Changing a nanobody against a phosphopantetheine binding protein

The surface this nanobody covers is a mostly helical patch on a phosphopantetheine binding protein from Streptomycetaceae. It offers leucines and alanines to pack against, a short loop with backbone available for hydrogen bonds, and several charged side chains. All structures and binding outcomes here are model predictions, not experimental findings.

Target sequence: MIFELSQRILEDVRAAWGDVFGAAPADPERDFFDCGGNSLLAIRLQQAVLVRTGAALSIAELLRHRTVAAQAAHIADAATAGPGPDPAPAPNTDPGPDSAPPVEL

Starting nanobody: QVQLVESGGGLVQAGGSLRLSCAASGFTVGIIAMGWYRQAPGKQRELVAAIYGNGATKYADFVEGRFTISRGNAKNTVYLQMNSLSVEDTAVYYCATRGLGSYDDDYGYWGQGTQVTVSS

Computed backbone of the complex, before any changes:
């Protein structure tokens, strides 16, 4: 189950790199810059990762995790981490266009 | 260890409302895309609504403004508020954790589903 989610995320990230570079790198450990990456392509990769996985990575996160494998692991670790701090009702959790009403309880 | 559990379905008269919930455990809501799909008898499973990690949302055309997807990160839960229901909305509703660009239908990360039945 956790392995299957991680494998799915890996496949989606590989596809996002394919969107940006025209073909997914054969080696999931190949560095973004060795593939010909630059600051423009990092912005395009950010959007492609969002479309393919739903994960909103900052540019700093993408450059800290500069391979398909590292980005996928980063997303999978965040998605499968235990619940964050169990807060009192948070008044303004994740904002979105009309997506989440405040918890009134 | 990942579980998604849908609730809130049931029988409702046309024009009525229901609120579906998807409680997650072993999985953190708000990181990757999550959504609601439905499958009516004899039909293919179809997207209803999705929410991205940045909070952006997407709705199928048939929703026509009647449904709202939302999430509560503190409760690790995704919701679907369904208003102005019609008989055509009768289906099993599934919560899912898939990315919206995925085309693989066989092994989605899905809950067990909750039945919604709209009577006229």
């Amino acid at each position: 189950m956790i392995f299957e989610l991680s494998q799915r995320i890996l496949e989606d990230v590989r596809a996002a790199w394919g969107d940006v570079f025209g073909a997914a790198p054969a080696d999931p450990e190949r560095d973004f810059f060795d593939c010909g990456g630059n600051s423009l392509l990092a912005i395009r990769l950010q959007q492609a990762v969002l479309v393919r996985t739903g994960a909103a990575l900052s540019i700093a996160e993408l450059l800290r995790h500069r391979t398909v494998a590292a980005q996928a692991a980063h997303i999978a670790d965040a998605a499968t981490a235990g619940p964050g701090p169990d807060p009192a009702p948070a008044p303004n959790t994740d904002p979105g266009p009309d997506s989440a009403p405040p918890v009134e309880l | 260890q990942v579980q998604l559990v849908e609730s809130g379905g049931g029988l409702v008269q046309a024009g009525g409302s229901l609120r579906l919930s998807c409680a997650a455990s072993g999985f953190t809501v708000g990181i990757i895309a999550m959504g609601w799909y439905r499958q009516a008898p004899g039909k293919q499973r179809e997207l209803v609504a999705a929410i991205y990690g940045n909070g952006a949302t997407k709705y199928a055309d048939f929703v026509e403004g009647r449904f709202t997807i939302s999430r509560g990160n503190a409760k690790n839960t995704v919701y679907l508020q369904m208003n102005s229901l019609s008989v055509e909305d009768t289906a099993v509703y599934y919560c899912a954790t898939r990315g919206l660009g995925s085309y693989d239908d066989d092994y989605g990360y899905w809950g067990q589903g909750t039945q919604v039945t709209v009577s006229s």

Numbering runs sequentially along each chain and follows no antibody scheme. Residues belong to the binder unless marked as the target's. Each round changes the baseline, the best design so far, and its changes are kept only if the variant outperforms that baseline.

1. Can I order T28V/N54F/T57A/Y109F without worrying about losing binding? T28 hydrogen bonds to target A79 and A81, N54 rests on target L50 and A56, Y109 meets target E4 and L5, and T57 has no steady partner. No, binding is predicted to drop. The variant finds no reliable position on the target. Removing the hydroxyls of T28 and Y109 may cost their hydrogen bonds to the target backbone.

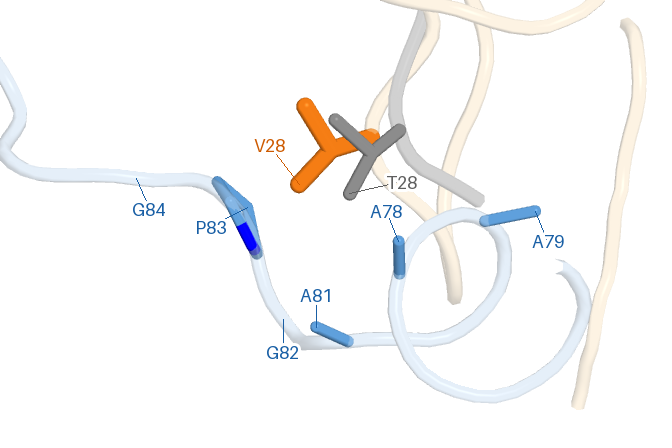
T28V near target A78, A79 and A81, with the old side chain gray, the new one orange and target residues blue. Here and below, any dashes link polar atoms that lie close in one sampled model; the discussion ignores those that don't recur across predictions.

2. Would G55E/T97K/G101A help or hurt the interaction? G55 has no lasting contact, T97 grazes target L5, and G101 brushes target V51 and R52. Hurt, by prediction. The binder's placement is too uncertain to show why, though replacing glycines can restrict the shapes a loop adopts.

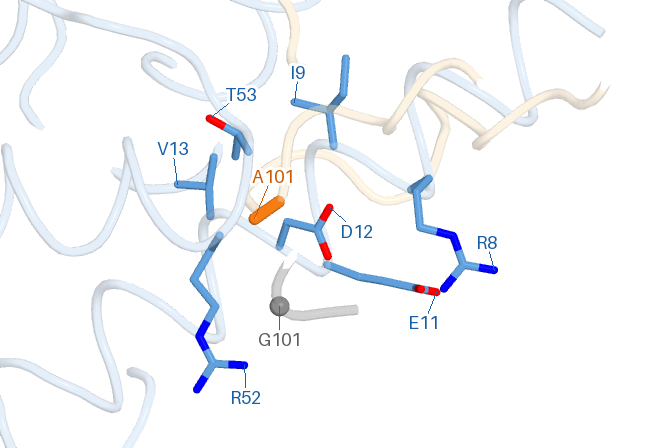
G101A with target R8, D12 and R52.

3. Does Y52R/T57S/S102T make the association less stable? Y52 lies against target L50 and G54, S102 skims target R8, and T57 is free. Yes, the modelled association weakens. No dependable pose emerges, but charged arginine may cover the target's leucine less well than an aromatic ring.

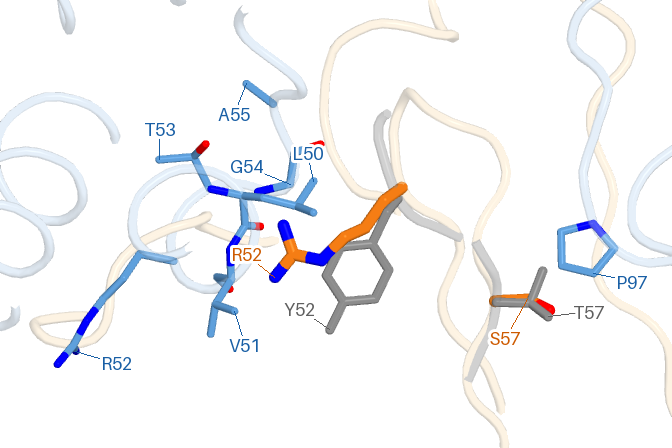
Y52R and T57S with target L50, V51 and G54.

4. Can I order G30E/I31T/Y107F and expect to keep binding? I31 sits on target A78 and A79, Y107 grazes target R8, and G30 has no regular partner. No, expected binding falls. The complex is poorly defined, and the smaller, more polar threonine may suit the alanine patch less well.

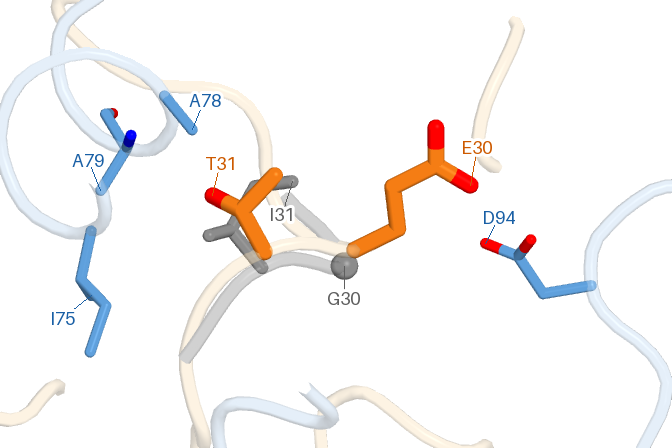
I31T and G30E with target I75, A78 and A79.

5. Would I31N/A33N/G53Q/T57W help or hurt? I31 covers target A78 and A79, A33 and G53 pair backbones with target T53 and G54 respectively, and T57 is unengaged. It is predicted to hurt. No clear binding arrangement appears. Larger side chains at 33 and 53 could crowd the backbone pairing, while N31 puts an amide on a nonpolar patch.

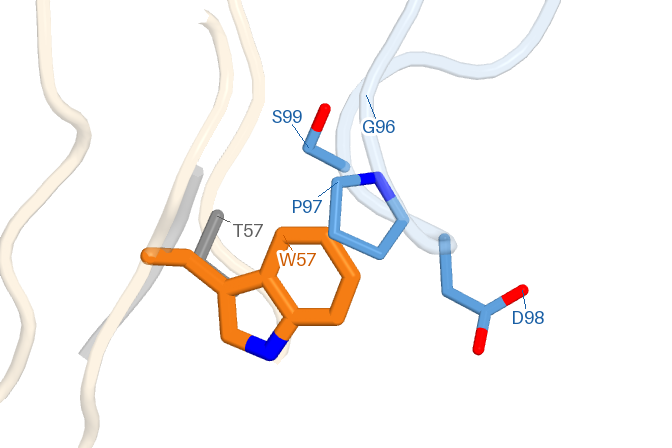
T57W with target G96, P97, D98 and S99.

6. Does T28S/G30P/S102A destabilize the complex? T28 engages target A79 and A81, S102 lightly meets target R8, and G30 has no steady contact. Yes, computed stability falls. The pose is unsettled, perhaps because proline constrains CDR1 between the contacting residues 28 and 31.

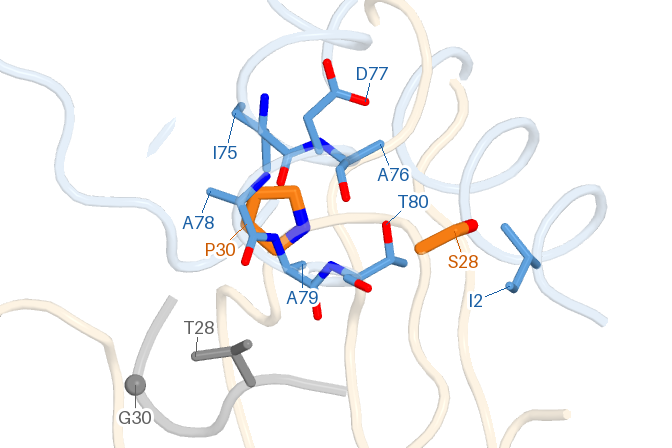
T28S and G30P with target A78, A79 and T80.

7. Can I order T28S/I32F/A33V/Y109D without risking binding? T28 bonds to target A79 and A81, A33 to target T53 and Y109 to target L5, while I32 skims target L5, I75 and T53 through A55. No, predicted binding drops, and the starting design remains the baseline. There is no trustworthy pose to inspect, but aspartate at 109 removes a packing ring and could repel target E4.

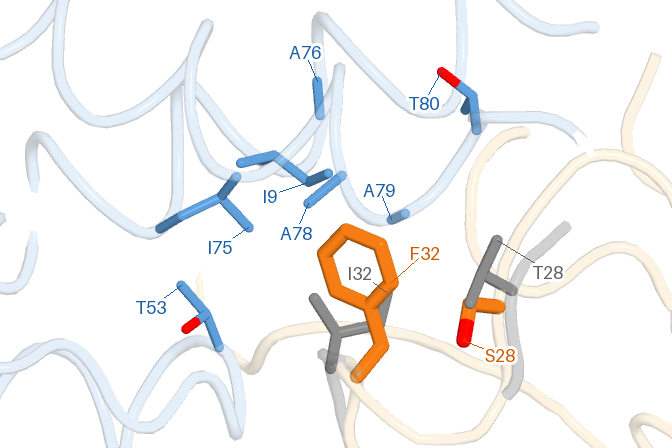
I32F and T28S with target I9, T53, I75 and A79.

8. Would I31V/I32L/R98L/G108N help or hurt? I31 rests on target A78 and A79, I32 makes only glancing contacts, R98 sits near the like-charged target R8, and G108 is free. Help, by a large predicted margin, and all four changes enter the baseline. In a shifted pose, V31 keeps the alanine packing and gains a backbone hydrogen bond with target A55, and L32 packs against target I9 and A79. L98 grazes target D12, and N108 has no steady partner. F27 loses its packing on target L5, and T28 its packing on target A79. Relief of charge repulsion and a better CDR1 fit probably contribute, but neither is isolated.

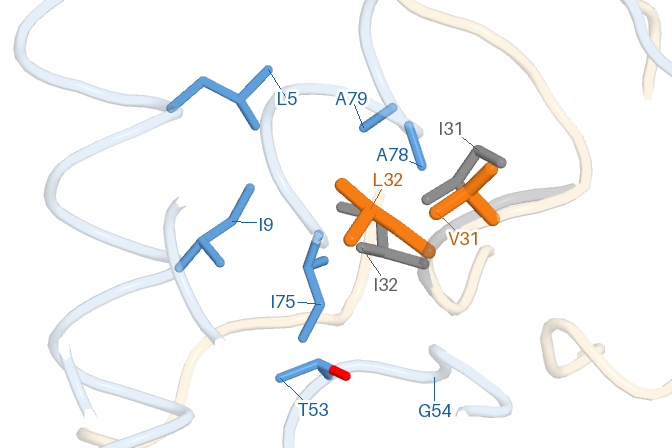
I31V and I32L with target I9, A78 and A79.

9. Does F27D/V31Y/Y52H/G53I make the association less stable? F27 brushes target L5 and A79, V31 engages target A55, A78 and A79, Y52 covers target L50, and G53 bonds to target G54. Yes, far less stable in the model. No credible pose forms, possibly because bulk at 31 and 53 holds the two backbones apart.

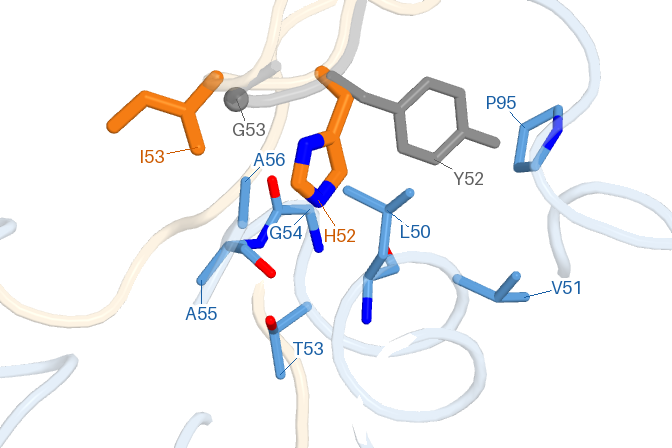
Y52H and G53I with target L50, G54 and A55.

10. Can I order F27H/Y52M/Y103W/Y109S without losing binding? Y52 rests on target L50, and Y109 on target E4 and L5. F27 only skims target L5 and A79, and Y103 grazes target R8. No, binding is expected to fall sharply. The placement is unreliable, and losing both packing tyrosines is a plausible cause.

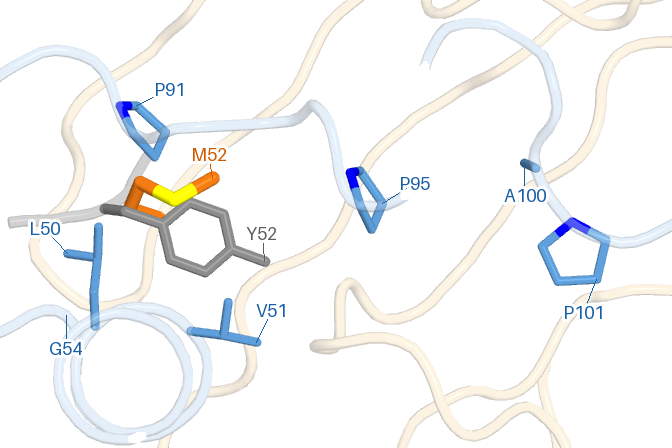
Y52M with target L50, V51 and G54.

11. Would T28N/Y52K/Y103M help or hurt? T28 hydrogen bonds to target A79 and A81, Y52 lies on target L50, and Y103 brushes target R8. Hurt, according to the prediction. The pose moves, and N28 keeps the backbone bond to target A79 and packs there, but lacks the bond to target A81. K52 meets target L50, G54 and L105, while M103 has no lasting contact. These contacts do not clearly explain the loss.

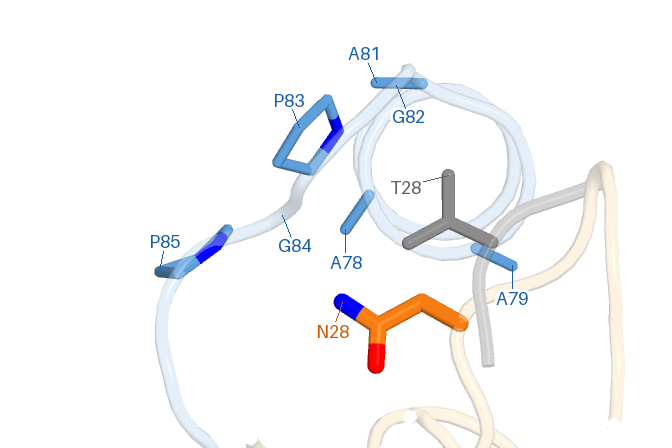
T28N with target A78, A79 and A81.

12. Does G26Y/G99R/D104R weaken the association? G26 grazes target T80, G99 skims target R8, D12 and R52, and D104 has no steady partner in this baseline. Yes, predicted stability falls a long way. The binder has no settled position, perhaps because the added arginines repel target R8 and R52.

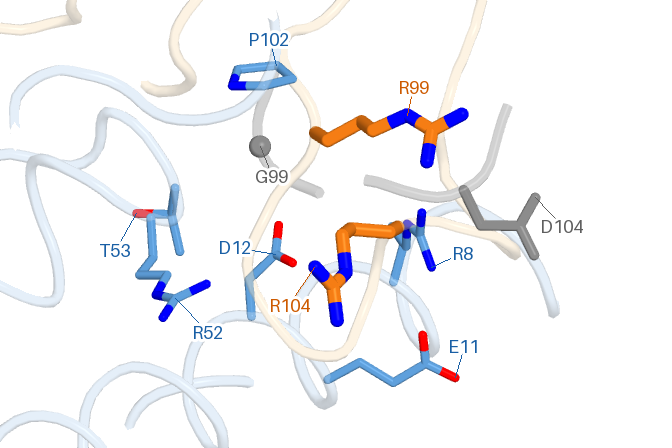
G99R and D104R with target R8, D12 and R52.

13. Can I order A56R/G99K/L100Q and still count on binding? G99 lies lightly against target R8, D12 and R52, while A56 and L100 make no regular contact. No, modelled binding drops steeply. No convincing pose emerges. As in round 12, a long positive side chain at 99 may fit poorly, though other changes accompany it both times.

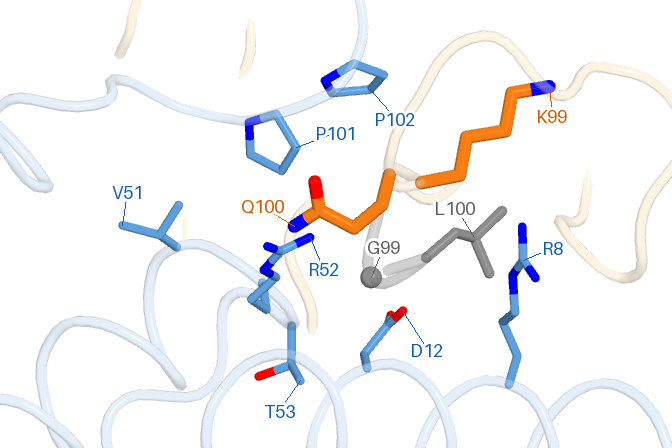
L100Q and G99K with target R8, D12, V51 and R52.

14. Would V31Y/N54Y/Y107I help or hurt? V31 holds target A55, A78 and A79, N54 rests on target L50, and Y107 lies against target R8. It is predicted to hurt badly. The complex is too uncertain to inspect, but V31Y also appears in round 9, suggesting that tyrosine is too large there.

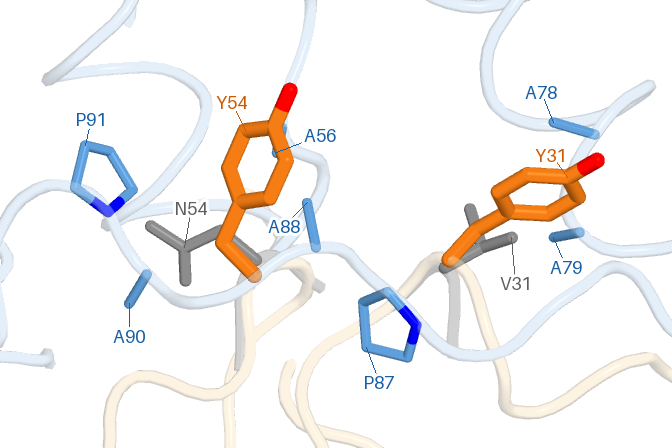
V31Y and N54Y with target A56, A78 and A79.

15. Does T28N/A56S/Y107K make the association less stable? T28 bonds to target A79 and A81, A56 is free, and Y107 packs against target R8. No, the predicted association becomes more stable, and all three changes join the baseline. The pose shifts, and K107 forms a salt bridge with target E11 while its backbone hydrogen bonds to target R8. N28 bonds to and packs against target A79, S56 stays free, and L32 loses its packing on target I9. The new charge pair is the likeliest contributor, since N28 makes the same contacts in the weaker round 11 variant, but it is not tested alone.

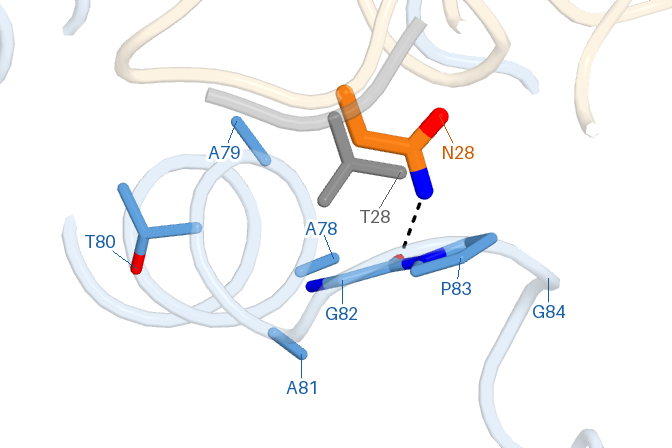
T28N with target A79, T80 and A81.

16. Can I order L32I/L98R/N108G without worrying about binding? L32 sits on target A79, L98 skims target L5, R8, I9, D12 and T53, and N108 brushes target R8. No, a large loss is predicted. Restoring these starting residues leaves no reliable pose, which supports their replacements as a group. Renewed repulsion between R98 and target R8 may be part of the reason.

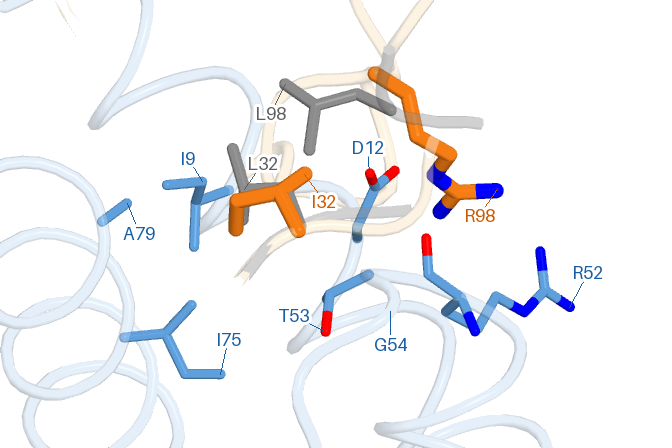
L98R and L32I with target I9, D12, T53 and A79.

17. Would N54D/L98G/K107Y/N108I help or hurt? N54 rests on target L50, L98 skims the surface around target I9, K107 bonds to target R8 and E11, and N108 grazes target R8. Hurt, with much weaker predicted binding. In the shifted pose, D54 still meets target L50 and I108 packs against target R8, but G98 only brushes target L5 and R8, and Y107 has no steady partner. V2 loses its packing on target L5, and Y109 its packing on target R8. Losing the salt bridge and the leucine's bulk probably outweighs the new contact.

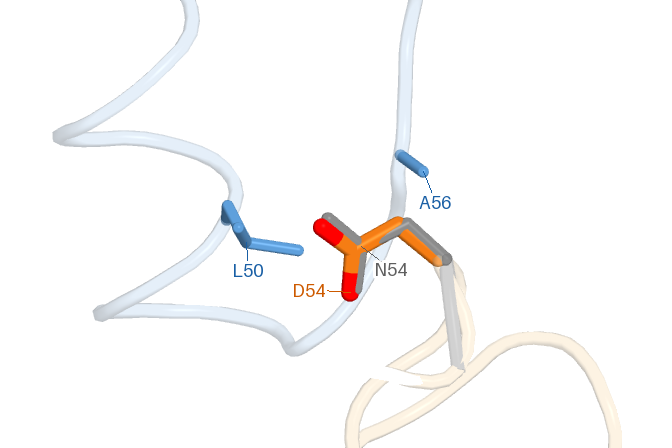
N54D with target L50 and A56.

The best design comes from round 15 and carries T28N/I31V/I32L/A56S/R98L/Y107K/G108N. It is predicted to bind far better than the start, with moderate confidence in its interface.

Final nanobody: QVQLVESGGGLVQAGGSLRLSCAASGFNVGVLAMGWYRQAPGKQRELVAAIYGNGSTKYADFVEGRFTISRGNAKNTVYLQMNSLSVEDTAVYYCATLGLGSYDDDKNYWGQGTQVTVSS

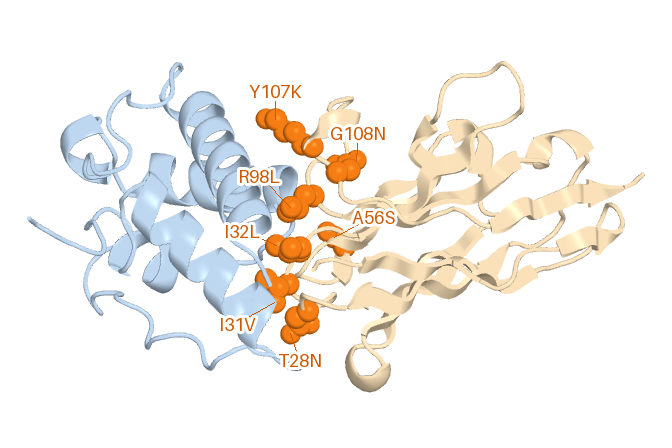
The whole final complex, with the target pale blue, the binder pale orange and side chains that differ from the start as orange spheres.

What does this target want from a binder? The predictions favor close backbone pairing, with binder positions 31, 33 and 53 bonded to target A55, T53 and G54 respectively, and position 28 to target A79. Small residues at 33 and 53 appear to leave room for this. Around it, they favor medium nonpolar side chains, with V31 on target A78 and A79 and L32 on target A79. Y52 and N54 cover target L50, while V2 and Y109 cover target L5, the tyrosine also bonding to its backbone.

Charge appears to depend on placement: the predictions favor neutral leucine at 98, near target R8, and lysine at 107, within reach of target E11. They disfavor variants with positive charge at 98 or 99, an aromatic or polar residue at 31, added bulk at 33 or 53, or a replacement for Y52 or Y109. Because every round combines several changes, these preferences for single positions remain inferences.